Mutational analysis of a minibinder against Hypoxic response protein 1

The target was Hypoxic response protein 1 from Piscirickettsia.

Target sequence: MTIVKDIMTSPVITGHMDSTIGEIYSFFKSKNIHHLPIVHDNHLAGLISDSDIVMALSPYWGTAAEQNRDTDTANRLAHQIMTRHPICTQANESIETAAKRILQKDVSCLPVLDEDNSLCGILTWKDIIKHFIQDHLNDADNPLPLINFKDTDSE

Starting binder sequence: QHYNGISKEEFIKMFEKFAKSLGFDDDFIESVVSDEKDQERAYEIFKNLMSYLKKKFKEGEKKEGKSKLGEFFKYDLPEMYNKFLNN

Modelled complex:
Amino acid sequence: MTIVKDIMTSPVITGHMDSTIGEIYSFFKSKNIHHLPIVHDNHLAGLISDSDIVMALSPYWGTAAEQNRDTDTANRLAHQIMTRHPICTQANESIETAAKRILQKDVSCLPVLDEDNSLCGILTWKDIIKHFIQDHLNDADNPLPLINFKDTDSE
Amino acid sequence: QHYNGISKEEFIKMFEKFAKSLGFDDDFIESVVSDEKDQERAYEIFKNLMSYLKKKFKEGEKKEGKSKLGEFFKYDLPEMYNKFLNN
């Protein structure tokens, strides 16, 4: 049985509650990441996504048409826009259960917590899809996992 | 069966781009592309994945006006999203 820890992205890149939206945008571009867990005192405080940043930034920010209002949006802090109670998974949870959660909750990732409730990784839709494609191709008798996710989850 | 009228050659090219974006290495991708049985299995996975994701994106759009998972596909795989998931 494959568990979340076996396929998750680790180590995970994190941000701080007082990071600005502009700094996070630059960080997403330079690190080629799409999700940023926000940590405070070694605990997961929230989650910011690419789409959160795109929706928060003015289209005029960094252009010749920029005004003070546009700069003010880039100076907002992570804790002001982050999702405070992101849907998470545990490092020892089965991939099937985590995959059901991603699909049923319509999220693109799950922050991963260890036994101490500390952030230890991030599980993305890419990790899940890659695992199921690889698993299916290695065992022709495996049912296609996406067909099996229909209507069976209690979470 | 064709995937949305796509030739086998065009499917193989799309599979390679998709698999690279998922982080499969070139050796794995080559082994799938060079083996007819693995090509057929990859086609079935791809077809079922696209059909299932399209269903889930539509469900999310009915609830929220948009699908969060669909939005992430737009950024990661924009050509595939526009061709197969947004139609």

All structures and all changes in binding were computed, and none was measured.

The mutant with F to L at position 18 was predicted to be affinity-reducing. In the starting parent, F18 in the binder's first helix lay against target I129 and I133. The mutant could not be placed reliably on the target, but the smaller leucine may have covered this hydrophobic patch less well. F18 was retained.

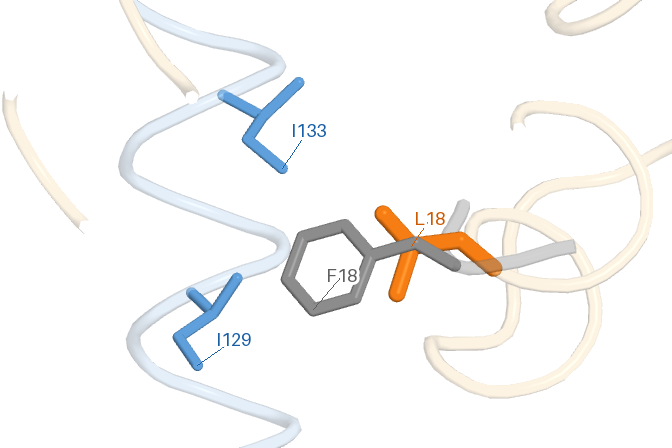
F to L at position 18 beside target I129 and I133, with the old side chain gray, the new one orange and target residues blue. Each close-up shows one of several predicted models, with close polar atoms joined by dashes; some don't hold up in repeat predictions, and the text doesn't count them.

Predicted binding improved after G to V at position 60, in the third helix. Glycine had only grazed target D106, whereas valine packed against it. The added side chain probably filled empty space and may also have steadied the helix. This mutant became the parent.

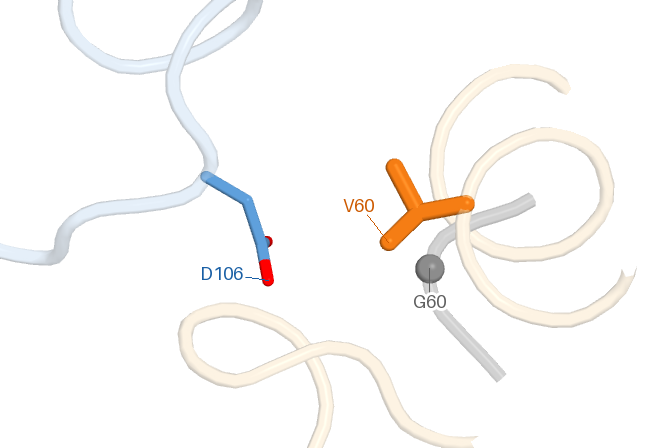
G to V at position 60, with target D106.

When Y to E at position 52 was introduced, modelled binding stayed about the same. This third-helix residue exchanged contact with target L103 for contact with target F149, and the gain may have offset the loss. Y52 was kept.

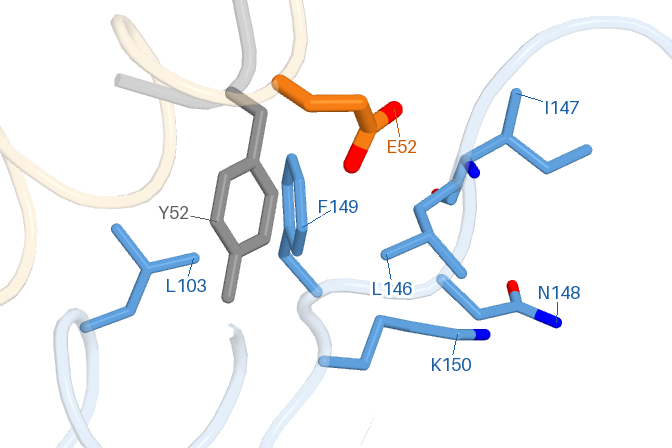
Y to E at position 52, with target residues including L103 and F149.

With D to K at position 38 applied, binding was expected to be enhanced. Both side chains only brushed target L137 from the third helix, so direct contact did not explain the result. Elsewhere, packing shifted, with binder F18 reaching target I133 and binder I45 reaching target F132. Removing a negative charge may have suited the target's acidic loop bearing D139 and D141. K38 was carried forward.

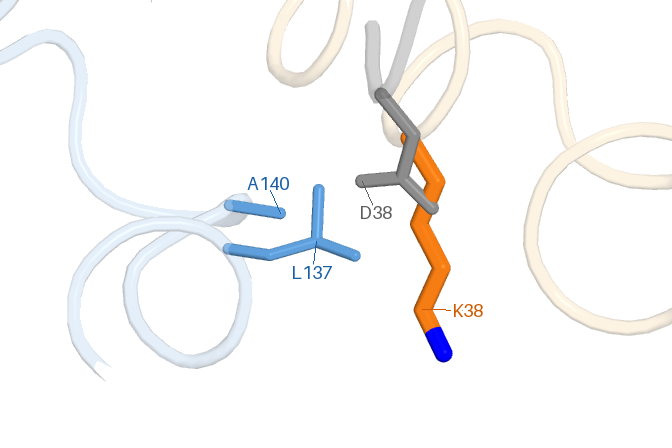
D to K at position 38, with target L137 and A140.

The mutant with F to L at position 24 was predicted to be affinity-neutral. From the loop after the first helix, leucine met the same target residues as phenylalanine, K130, I133 and Q134, suggesting that an aromatic ring was dispensable. The parent was unchanged.

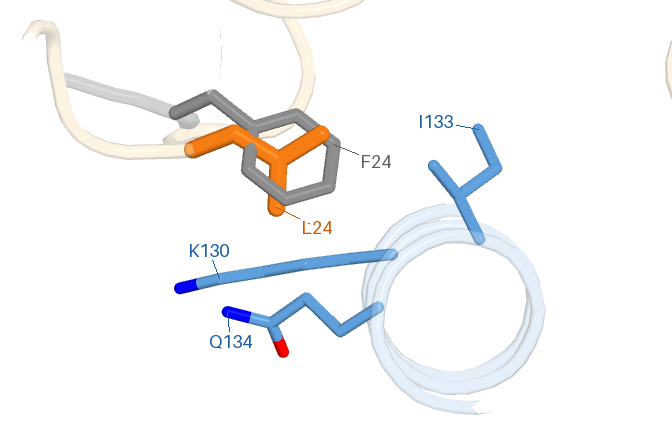
F to L at position 24, with target K130, I133 and Q134.

Computed binding fell sharply after L to H at position 22. This first-helix leucine had rested on target W125, K126 and I129. Histidine kept only K126, to which it hydrogen-bonded, and the binder shifted, separating its F18 and I45 from target I133. A polar ring was apparently a poor substitute on this largely nonpolar surface, and L22 was retained.

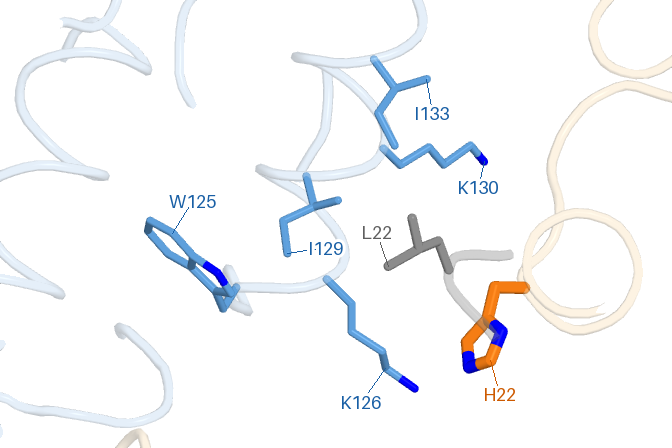
L to H at position 22, with target residues including W125, K126 and I129.

When F to E at position 72 and Y to K at position 75 were introduced together in the fourth helix, predicted binding improved. Binder F72 had lain against target S49 and S108; glutamate hydrogen-bonded to target H35, S108 and W125, although it approached the like-charged D50. Binder Y75 had rested on that aspartate, whereas lysine formed a salt bridge with it and a hydrogen bond to target S51. The pair plausibly suited this polar patch, but neither mutation could be credited alone. Both entered the parent.

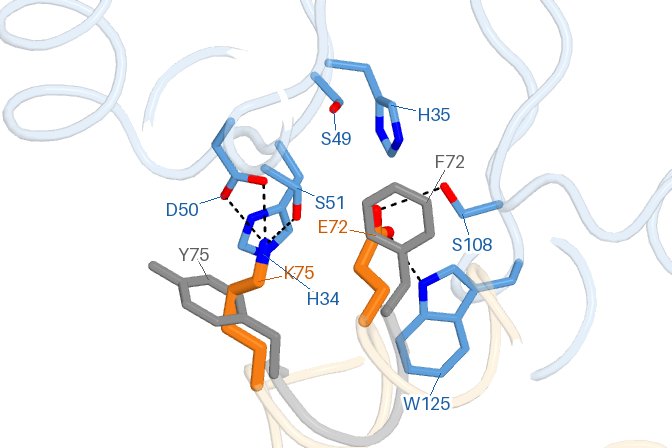
F to E at position 72 and Y to K at position 75, with target residues including H35, D50, S51, S108 and W125.

With K to M at position 38 applied, binding was expected to be maintained. Methionine packed against target L137, which lysine had only skimmed. That an uncharged residue served equally well suggested that the earlier gain came from losing aspartate more than from adding positive charge. K38 stayed.

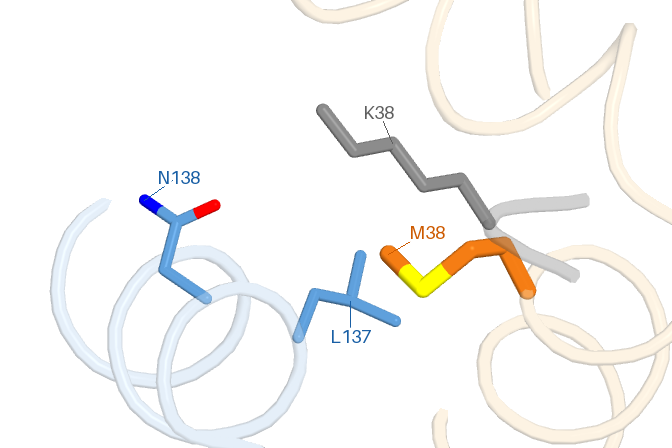
K to M at position 38, with target L137 and N138.

The mutant with A to G at position 42 was computed to be affinity-neutral. Both residues made only marginal contact with target L137 from the third helix, so the methyl group probably contributed little to the interface. The mutation was not kept.

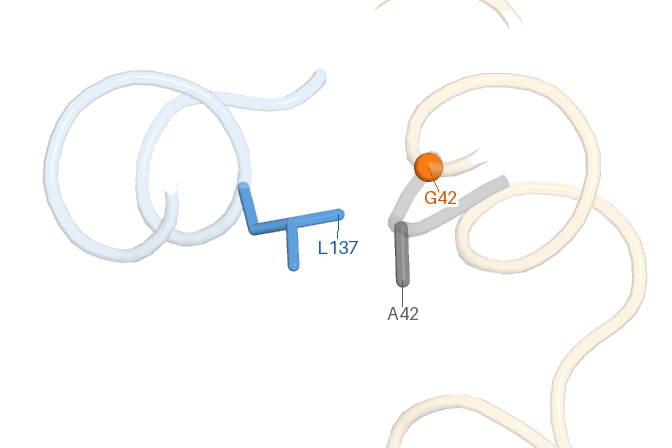
A to G at position 42, with target L137.

Predicted binding was greatly reduced after Y to E at position 52 combined with L to R at position 53, both in the third helix. In the parent, Y52 contacted target L103 and F149 and hydrogen-bonded to the latter's backbone, while binder L53 lightly touched target L103 and I129. No dependable bound arrangement emerged for the mutant. The earlier tolerance of E52 cast suspicion on placing arginine beside hydrophobic residues, but R53 was not tested alone, and Y52 was more engaged in this parent. Both mutations were discarded.

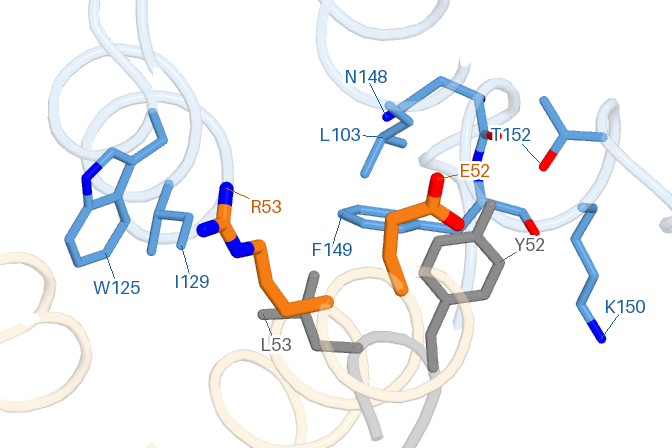
Y to E at position 52 and L to R at position 53, overlaid on the parent's pose, with target residues including L103, I129 and F149.

When N to M at position 48 and S to N at position 67 were introduced, modelled binding stayed about the same. In the third helix, methionine extended asparagine's contact with target L144 to F132, P145 and I147. In the following loop, N67 lost the hydrogen bond that serine had made to target D106. The effects may have cancelled, or both may have been small. Neither mutation was adopted.

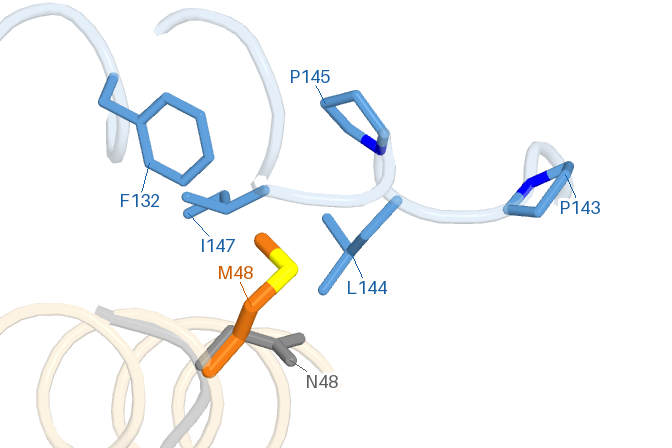
N to M at position 48, with target residues including F132, L144, P145 and I147.

With E to D at position 64 and K to H at position 75 applied, binding was expected to be maintained. Shortening the third-helix glutamate withdrew a negative charge from target D106, while histidine gave up lysine's bonds to target D50 and S51 and only grazed H34. Reduced repulsion may have balanced the lost attraction. The parent was retained.

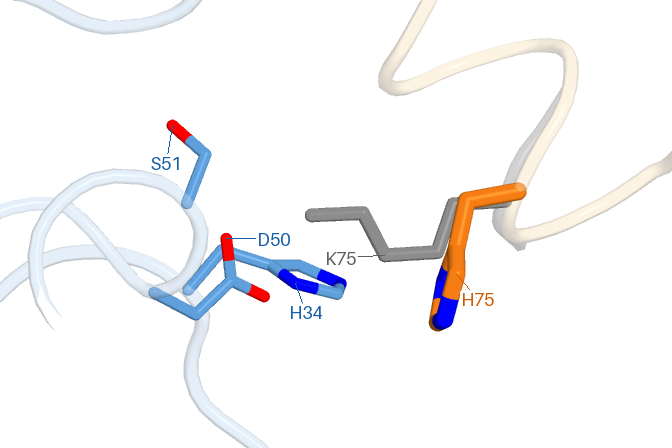
K to H at position 75, with target H34, D50 and S51.

The mutant with F to V at position 24 was predicted to be affinity-neutral. Valine kept contact with target K130 but no longer reached I133 or Q134. Binder F15 gained contact with target I133 and L137, possibly compensating for the shorter side chain. F24 was kept.

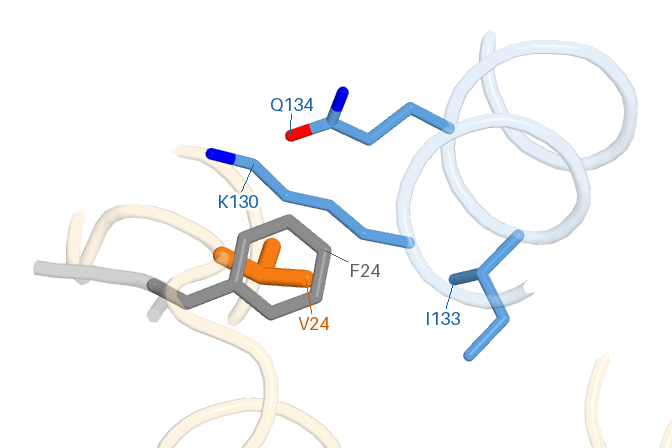
F to V at position 24, with target K130, I133 and Q134.

Computed binding was reduced after R to F at position 41. From the third helix, arginine had hydrogen-bonded to the target backbone at H136, D139, A140 and N142 and lain against L137 and A140. Phenylalanine, whose ring cannot donate such bonds, scarcely reached target L137. Loss of this network was the likely cause, and R41 was retained.

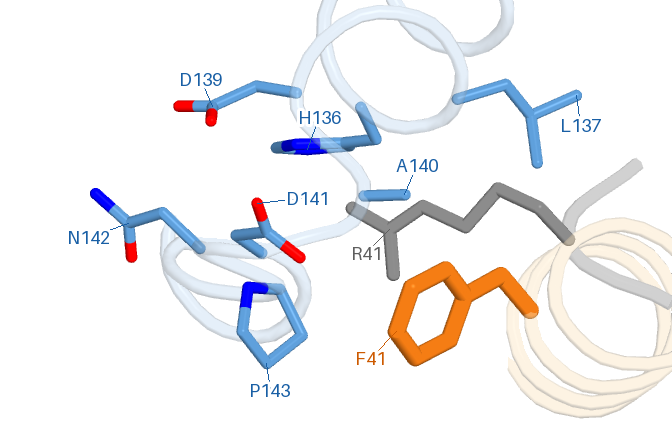
R to F at position 41, with target residues including H136, L137, D139, A140 and N142.

When K to L at position 75 was introduced, predicted binding improved. Leucine replaced lysine's salt bridge and hydrogen bond with packing against target D50, S51 and V54. Meanwhile, binder K68 gained hydrogen bonds to target S49 and S51 and a salt bridge with D52, and binder E72 lost its bond to target H35. The nonpolar contact and rearranged polar bonds apparently outweighed the losses. This mutant became the parent.

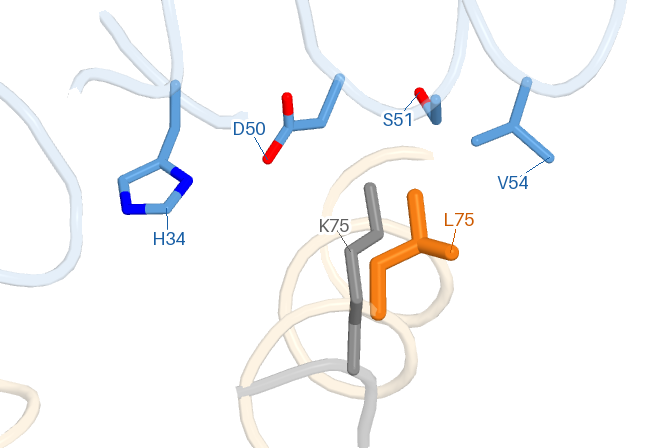
K to L at position 75, with target H34, D50, S51 and V54.

The best design therefore carried K38, V60, E72 and L75. It was predicted to bind far better than the starting binder, and its interface was modelled with confidence.

Final binder sequence: QHYNGISKEEFIKMFEKFAKSLGFDDDFIESVVSDEKKQERAYEIFKNLMSYLKKKFKEVEKKEGKSKLGEEFKLDLPEMYNKFLNN

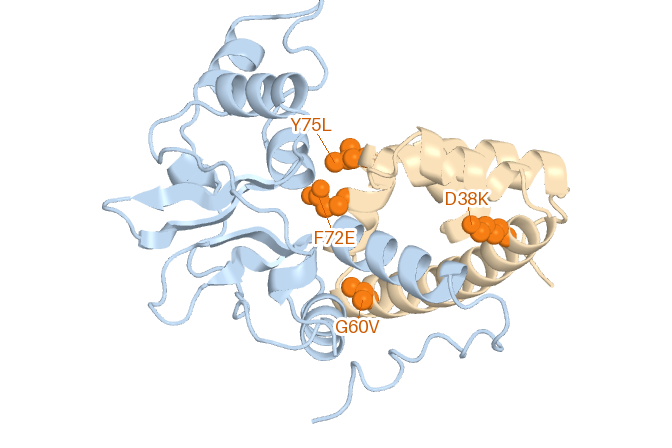
The final complex, with the target pale blue, the binder pale orange and side chains that differ from the start as orange spheres.

Overall, the predictions favored large hydrophobic residues at binder positions 18 and 22, facing the target helix around I129, and arginine at position 41 to bond with the target backbone from H136 to N142. They preferred valine to glycine at position 60, beside target D106, and lysine or methionine to aspartate at position 38. Along target S49 to V54, the favored arrangement combined polar bonds from binder K68 and E72 with packing by binder L75, although E72 was never tested alone.

Binder position 24 tolerated smaller hydrophobic residues, and position 42 tolerated glycine. The predictions argued against shrinking F18 to leucine, placing polar histidine at position 22, replacing R41 with a nonpolar ring, or introducing charges at positions 52 and 53 together.